# Side-chain replacements in an antibody Fv against ribonuclease VapC

The target, ribonuclease VapC from Actinomycetota: MTIVLDSWAVLRYLENTEPAATLVADLLDDDRPLMSWINLGEVHYVVRRAHGEDDAMETVRDLRDLIDVRLPDERLVLDAARLKADHPMAYADAFGAALAVAEHATLWTGDPELLVDGSLWRWQDLRHQS

The starting Fv: VH: QVQLVQSGAEVKKPGASVKVSCKASGYTHKLHKDHWVRQAPGQGLEWIGYIHVLDGQTYYNQKFKNRVTMTRDTSTSTAYMELSRLRSEDTAVYYCAREVYHIKSLPKGPMIWGQGTTLTVSS VL: DIQMTQSPSSLSASVGDRVTITCKASQSLSYYDYNRLNWYQQKPGKAPKLLIYAASNLESGVPSRFSGSGSGTDFTLTISPVQAEDFATYYCQQSLTYPLTFGAGTKLELK

Computed backbone of the complex, before any changes:
Amino acid sequence: MTIVLDSWAVLRYLENTEPAATLVADLLDDDRPLMSWINLGEVHYVVRRAHGEDDAMETVRDLRDLIDVRLPDERLVLDAARLKADHPMAYADAFGAALAVAEHATLWTGDPELLVDGSLWRWQDLRHQS
Amino acid sequence: QVQLVQSGAEVKKPGASVKVSCKASGYTHKLHKDHWVRQAPGQGLEWIGYIHVLDGQTYYNQKFKNRVTMTRDTSTSTAYMELSRLRSEDTAVYYCAREVYHIKSLPKGPMIWGQGTTLTVSS
Amino acid sequence: DIQMTQSPSSLSASVGDRVTITCKASQSLSYYDYNRLNWYQQKPGKAPKLLIYAASNLESGVPSRFSGSGSGTDFTLTISPVQAEDFATYYCQQSLTYPLTFGAGTKLELK
Repeated sequence: MTIVLDSWAVLRYLENTEPAATLVADLLDDDRPLMSWINLGEVHYVVRRAHGEDDAMETVRDLRDLIDVRLPDERLVLDAARLKADHPMAYADAFGAALAVAEHATLWTGDPELLVDGSLWRWQDLRHQS
Repeated sequence: QVQLVQSGAEVKKPGASVKVSCKASGYTHKLHKDHWVRQAPGQGLEWIGYIHVLDGQTYYNQKFKNRVTMTRDTSTSTAYMELSRLRSEDTAVYYCAREVYHIKSLPKGPMIWGQGTTLTVSS
Repeated sequence: DIQMTQSPSSLSASVGDRVTITCKASQSLSYYDYNRLNWYQQKPGKAPKLLIYAASNLESGVPSRFSGSGSGTDFTLTISPVQAEDFATYYCQQSLTYPLTFGAGTKLELK
């Protein structure tokens, strides 16, 4: 099963916030999930604001060792834009969802904007143990 | 509850080497730095270096660079510090201290400390 | 290397007193919008315990009678009111640059 992580999931892992932290940690021990570079960029600026640029770059480097981080091509950018137009979500969130659709993957998140019944993307809610 | 448990006291002669272990429990991720700090009898705290748990990269205080080696074993969650060519002035308590990655708060540096390992270097 | 100068080296107090310990850095510890200065408590035979991080932030589980203040090069730890369990040695520590460096310590003793 292919899994996409968004910034919400990765930040919970970095914060050690349960239940998501353990769920993501277990995934990363056994697998190398996908993530959009757009969503890794969100992790970067969150860490940069809190800890500064050196720590942010160290975090990005470490996460790239654990996660298969993908740059969106033109098609993925437009797919994300369509999702943004059709749903009340931030544009960056739309990249996680679009990547999940493109890769036939499940998006792991706890962001309510992405936990949409009947959506085009499959998702797993990390706010609950499953 | 996160804990760091260190190996027991050591007695060594000048010129020997010592290897101290520090076993961690209770963590979900690997983005930590394990620092080593020493304290000579009646003295303050002196930083030796750190090891980055994820990739094993190290950064040493230049004072110790040619005599210290830090390693870790991720399968046992154990960090190690080896100090070679021991001198009497290396007599101290050696602490491991974990810098826990905490995105929600401002950085805390070394925050979780092991109980210390006493090293005595005498002829 | 950043030198950390603590004063006083020792201090006598009674339970209920207000005590103040100072720490001066040889260069500014300002980074971004906070200061990379910690305070630790150490009791005989025990490991140091983090009290204050980023100059003024109280670590979880630390009583509110402890407070930290200051910025740049000048920092202060205040204990008010002093309790019986507060008699210990206190260290400041900078985390701005490697090597990490500590003050020489301030021993708080029962008067």

The site was mostly helical. It offered hydrophobic side chains (Y13, L14, V47, L63, L66), an acidic stretch (D55, E58, D62, D65), and a segment bearing R48, R49 and H51.

Numbering is sequential along each chain, and binder residues are marked VH or VL. All structures and binding effects here were computed, so read them as predictions rather than measurements. Each trial was compared with the reference, the best design up to then.

## Trial 1: VH L to Y at 31, H to Y at 52 and 102

With tyrosine at VH positions 31, 52 and 102, one in each CDR, predicted binding worsened. Neither this variant nor the starting design could be placed reliably on the target, so contacts offered no explanation.

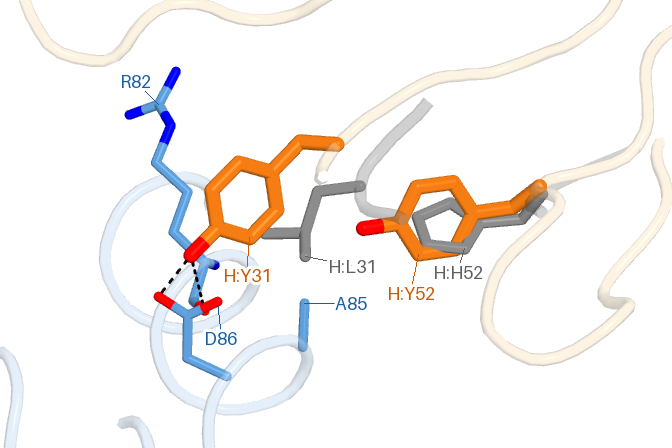
VH L to Y at 31 and H to Y at 52 (old gray, new orange) near target R82, A85 and D86 (blue), with the old binder laid onto the new pose. Here and below, any dashes link polar atoms that lie close in one sampled model; some don't hold up in repeat predictions, and the text doesn't count them.

## Trial 2: VH H to F at 52, Y to W at 101, I to P at 103

Applied together, these CDR-H2 and CDR-H3 replacements were predicted to be detrimental. The pose remained uncertain, leaving the cause unknown.

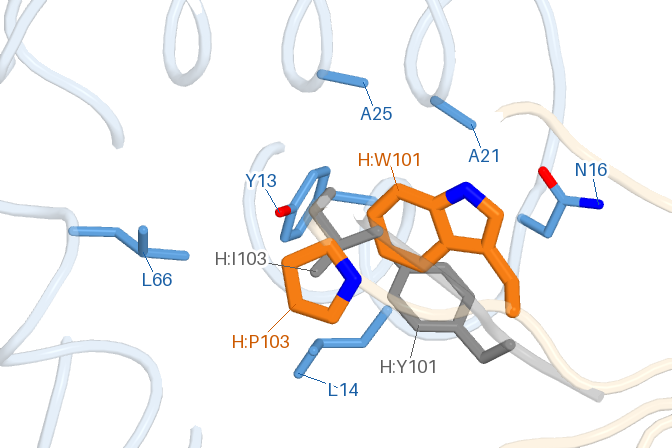
The VH 101 and 103 replacements near target Y13 and L14, with the old binder laid onto the new pose.

## Trial 3: VH L to I at 31

With L to I at VH position 31, the target was expected to find the Fv a tighter partner. A credible pose emerged, with this CDR-H1 residue against target D62, L63 and L66. Isoleucine branches nearer the backbone than leucine, which may have suited the surface or the loop's shape. This became the reference.

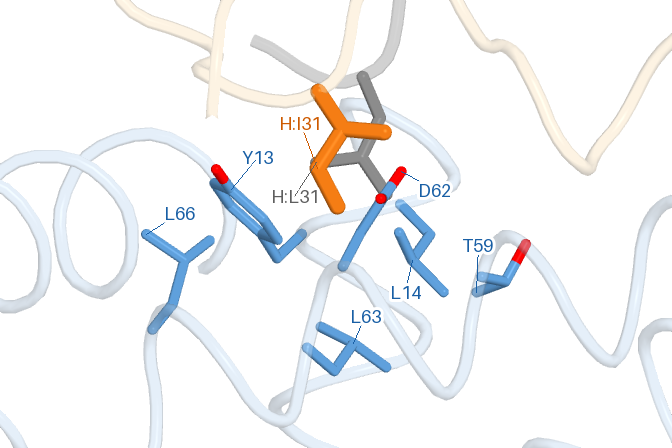
VH L to I at 31, beside target D62, L63 and L66.

## Trial 4: VH I to T at 103

Predicted affinity after I to T at VH position 103 was reduced. The CDR-H3 isoleucine had rested on target L14, E15 and V47, its backbone hydrogen-bonding to L14 and H51. Smaller, polar threonine left no dependable pose, perhaps because hydrophobic packing had positioned that backbone.

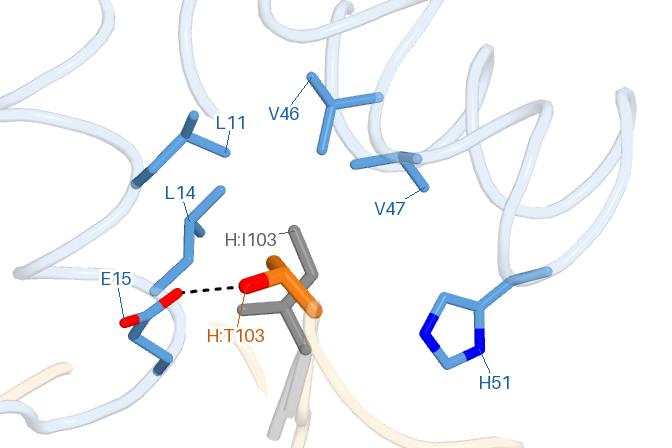
VH I to T at 103, near target L14, E15, V47 and H51.

## Trial 5: VH K to T at 33

In the presence of K to T at VH position 33, modelled binding appeared greatly diminished. The CDR-H1 lysine had formed a salt bridge with target E58. Short, neutral threonine cannot make one, which plausibly explained why the pose became uncertain.

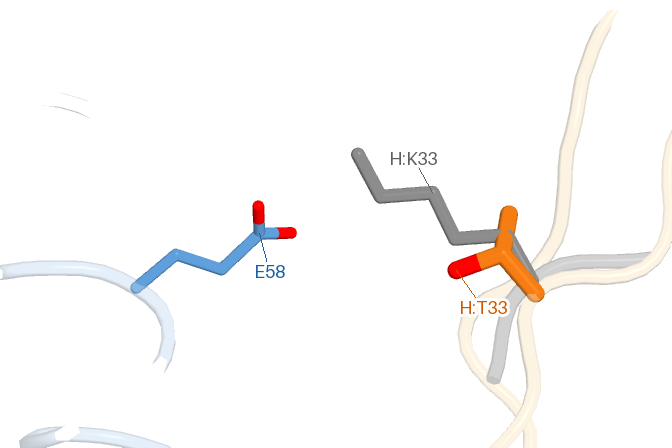
VH K to T at 33 near target E58, with the variant laid onto the earlier pose.

## Trial 6: VH H to N at 29, Y to W at 101, S to G at 105

Under these three replacements, predicted binding held about level. VH N29 kept histidine's packing against target Y13 and added a hydrogen bond to its backbone. VH W101 retained target L14 but traded a hydrogen bond to T59 for contact with V47, H51 and D55. VH position 105 grazed target H51 either way, while VL Y31 gained a bond to that residue's backbone. Gains and losses may have cancelled, and the reference stayed.

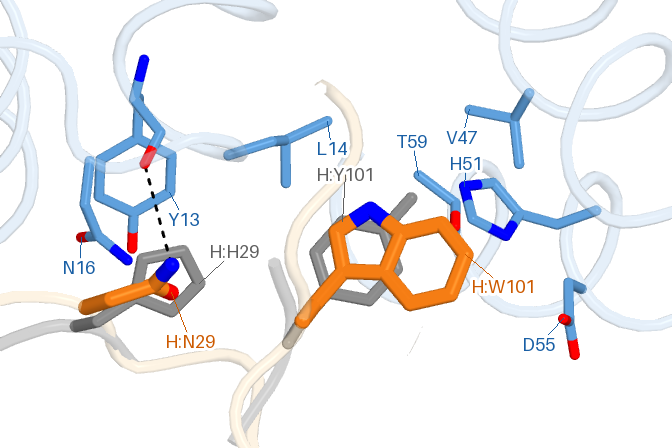
The VH 29 and 101 replacements among target Y13, L14, H51 and T59.

## Trial 7: VH H to W at 29, K to V at 30; VL R to Y at 36

This combination was predicted to be strongly detrimental. VH H29 had leaned on target Y13, and VH K30 had paired with target D29, touched L66 and hydrogen-bonded to Y13 and L28. VL R36, in CDR-L1, had paired with target D55 and bonded to the H51 backbone. No reliable pose remained. Removing two salt bridges was a plausible cause, though no replacement was isolated.

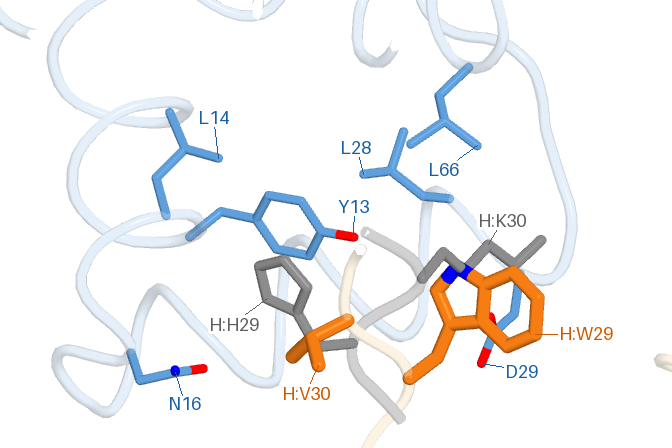
The VH 29 and 30 replacements near target Y13 and D29, with the variant laid onto the earlier pose.

## Trial 8: VH D to S at 55, K to Y at 108; VL Y to F at 34

Engineering in these replacements gave the target a tighter predicted partner. In CDR-H2, VH D55 had sat near target D65; serine made no lasting contact but probably relieved that repulsion. VL F34 packed against target H51, where tyrosine had hydrogen-bonded to the backbone. VH Y108 merely brushed H51, where lysine had lacked any stable contact.

Elsewhere, VH L106 took over from VH P107 against target H51, and VH K30 lost its bond to target L28. All three replacements entered the reference, their separate contributions unknown.

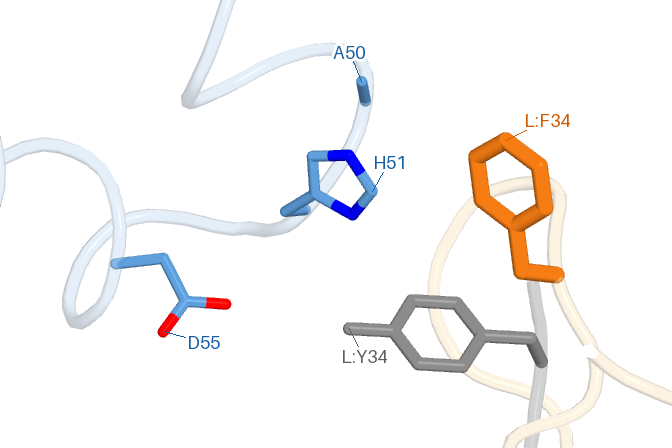
VL Y to F at 34, near target A50, H51 and D55.

## Trial 9: VH K to M at 30, K to R at 104, Y to S at 108

Computed affinity after this set was sharply reduced, and the pose became unreliable. Methionine could not preserve the salt bridge from VH K30 to target D29. VH K104 had packed against target E15, while VH Y108 had only skimmed H51. As in trial 7, suspicion fell on losing VH K30, without proof.

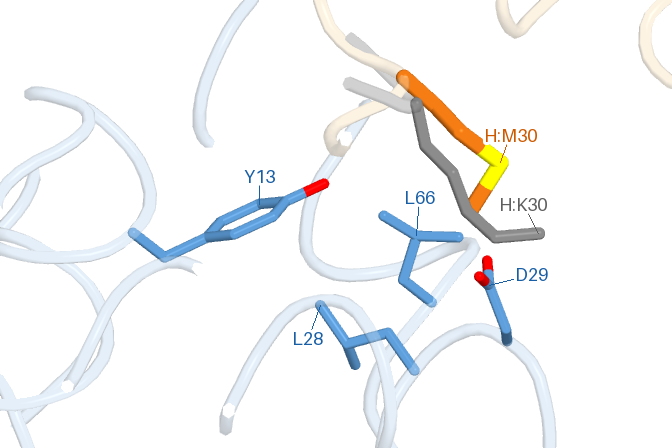
VH K to M at 30, near target Y13, D29 and L66.

## Trial 10: VH H to R at 52

With H to R at VH position 52, modelled binding appeared enhanced. Histidine had hydrogen-bonded to target D62. Arginine formed salt bridges with target D55, E58 and D62 and a hydrogen bond to T59, suggesting that its reach and positive charge suited the acidic helix.

VH I31 gained packing against target Y13, L14 and L63, although VH K33 lost target E58 and VH I103 lost its L14 bond and V47 contact. Arginine was carried forward.

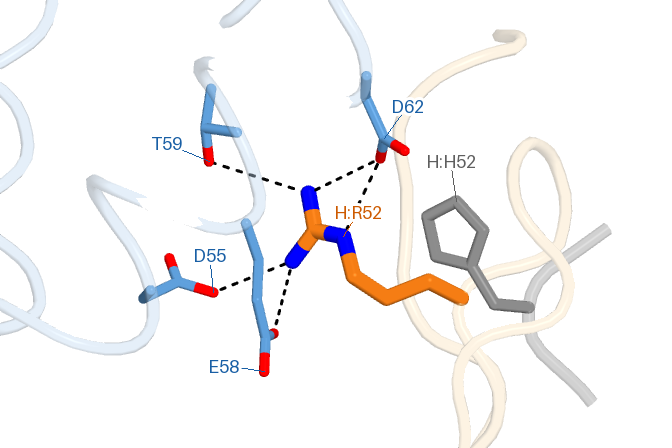
VH H to R at 52, facing target D55, E58, T59 and D62.

## Trial 11: VH Y to K at 101

Following Y to K at VH position 101, predicted binding worsened. Tyrosine had lain against target L14, H51 and T59, hydrogen-bonding to the last. Lysine touched only target L14 and E15, its flexible chain apparently a poor substitute for a ring.

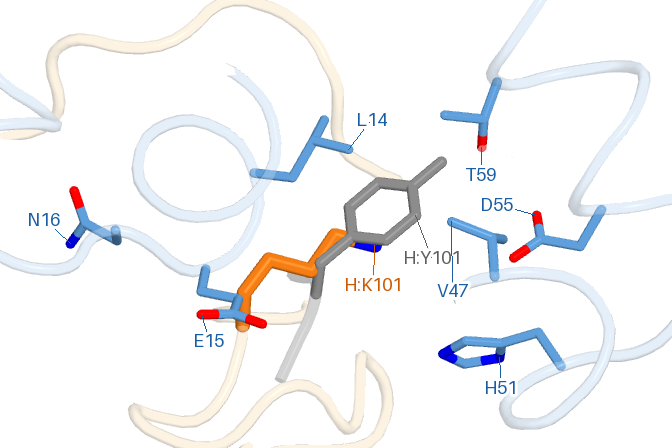
VH Y to K at 101, near target L14, E15, H51 and T59.

## Trial 12: VH Y to W at 101

Applied alone, Y to W at VH position 101 was predicted to be roughly neutral. Tryptophan kept the packing against target L14, H51 and T59, added V47, and lost the hydrogen bond. The broader ring may have compensated for the missing hydroxyl. The reference kept tyrosine.

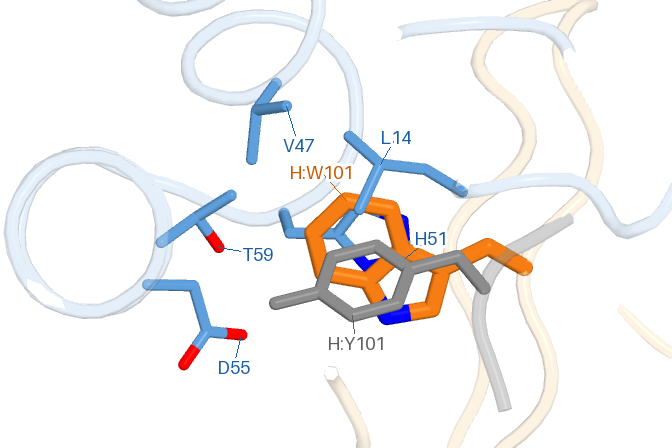
VH Y to W at 101, among target L14, V47, H51 and T59.

## Trial 13: VH H to L at 29, K to N at 33, H to L at 102

These replacements were expected to make the Fv a looser partner. VH L29 kept target Y13 and added N16, and VH position 102 went from grazing target H51 to resting on E15. However, VH N33 lost lysine's salt bridge, by then with target D55, and VH Y50 and VH Q57 lost hydrogen bonds to target E58. The polar losses probably outweighed the added packing.

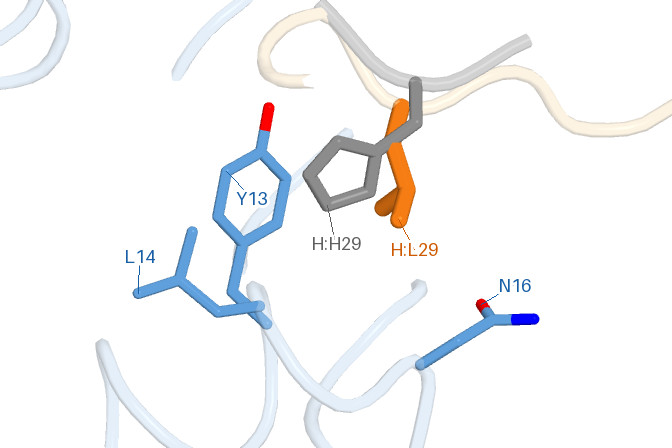
VH H to L at 29, beside target Y13, L14 and N16.

## Trial 14: VH H to N at 29, H to G at 102; VL Y to L at 31

Predicted affinity after these replacements was improved. Where histidine had simply packed against target Y13, VH N29 also hydrogen-bonded to it, backbone included. VH G102 brushed target E15 as well as H51. VL L31 scarcely reached target R49, whereas tyrosine had contacted R49 and G52, and VH I103 lost target L11.

The new bonds may have helped, but VH N29 had also appeared in neutral trial 6, so credit stayed with the group. All three entered the reference.

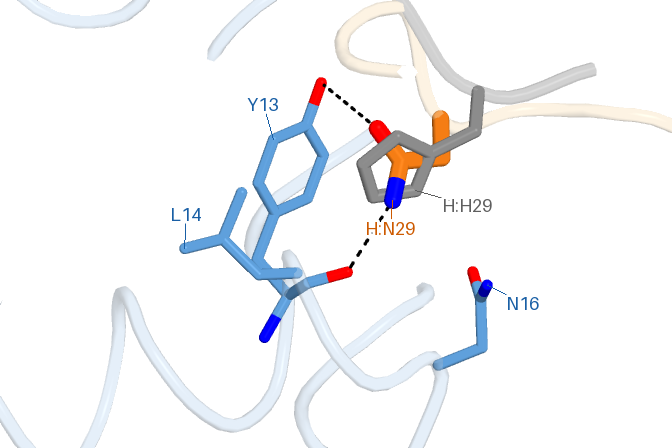
VH H to N at 29, beside target Y13, L14 and N16.

## Trial 15: VH Q to S at 57, Y to W at 101; VL Y to G at 32

In the presence of this trio, modelled binding appeared diminished. VH S57 lost glutamine's hydrogen bond and packing with target E58. VH W101 kept target L14, E15 and V47 but lost H51 and T59. VL Y32 had bonded to target R48 and lain along R48 and R49; glycine only grazed R49. Since tryptophan alone had been tolerated earlier, the two shortened side chains seemed likelier causes.

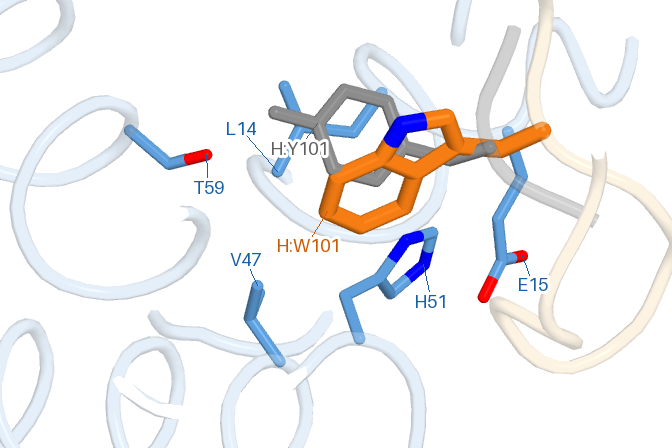
VH Y to W at 101, among target L14, E15, V47, H51 and T59.

## The resulting design

The best design came from trial 14 and was predicted to bind far better than the start, with a confidently modelled interface. Its new residues were N29, I31, R52, S55, G102 and Y108 in VH, and L31 and F34 in VL.

Its sequences: VH: QVQLVQSGAEVKKPGASVKVSCKASGYTNKIHKDHWVRQAPGQGLEWIGYIRVLSGQTYYNQKFKNRVTMTRDTSTSTAYMELSRLRSEDTAVYYCAREVYGIKSLPYGPMIWGQGTTLTVSS VL: DIQMTQSPSSLSASVGDRVTITCKASQSLSLYDFNRLNWYQQKPGKAPKLLIYAASNLESGVPSRFSGSGSGTDFTLTISPVQAEDFATYYCQQSLTYPLTFGAGTKLELK

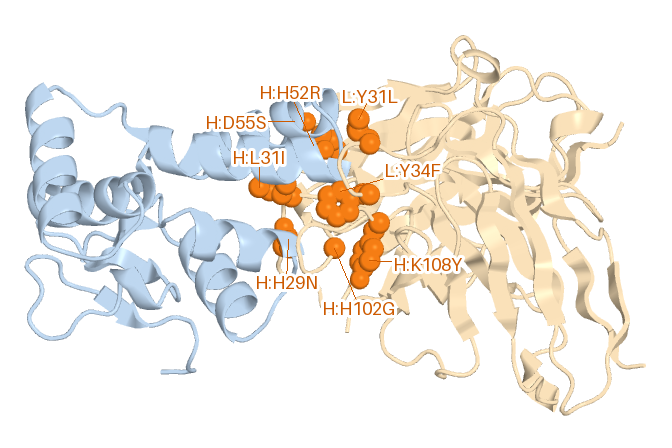
The final complex, with the target pale blue, the binder pale orange and the replaced side chains as orange spheres.

## What this target wants from a binder

The predictions favored positive charge facing the target's acids: VH R52 at E58 and D62, VH K33 at D55 and, less directly tested, VH K30 at D29. VH Y50 and VH Q57 added hydrogen bonds to target E58.

Beside that network, they favored isoleucine at VH 31 against target Y13, L14, L63 and L66, and an aromatic ring at VH 101 spanning target L14 to T59. Grouped replacements gave weaker support to a hydrogen-bonding asparagine at VH 29, beside target Y13, and to rings at VL 32 and 34, along target R48 to A50.

They argued against removing the CDR-H1 lysines, putting lysine at VH 101 or threonine at VH 103 and, more tentatively, leaving an acidic side chain near target D65.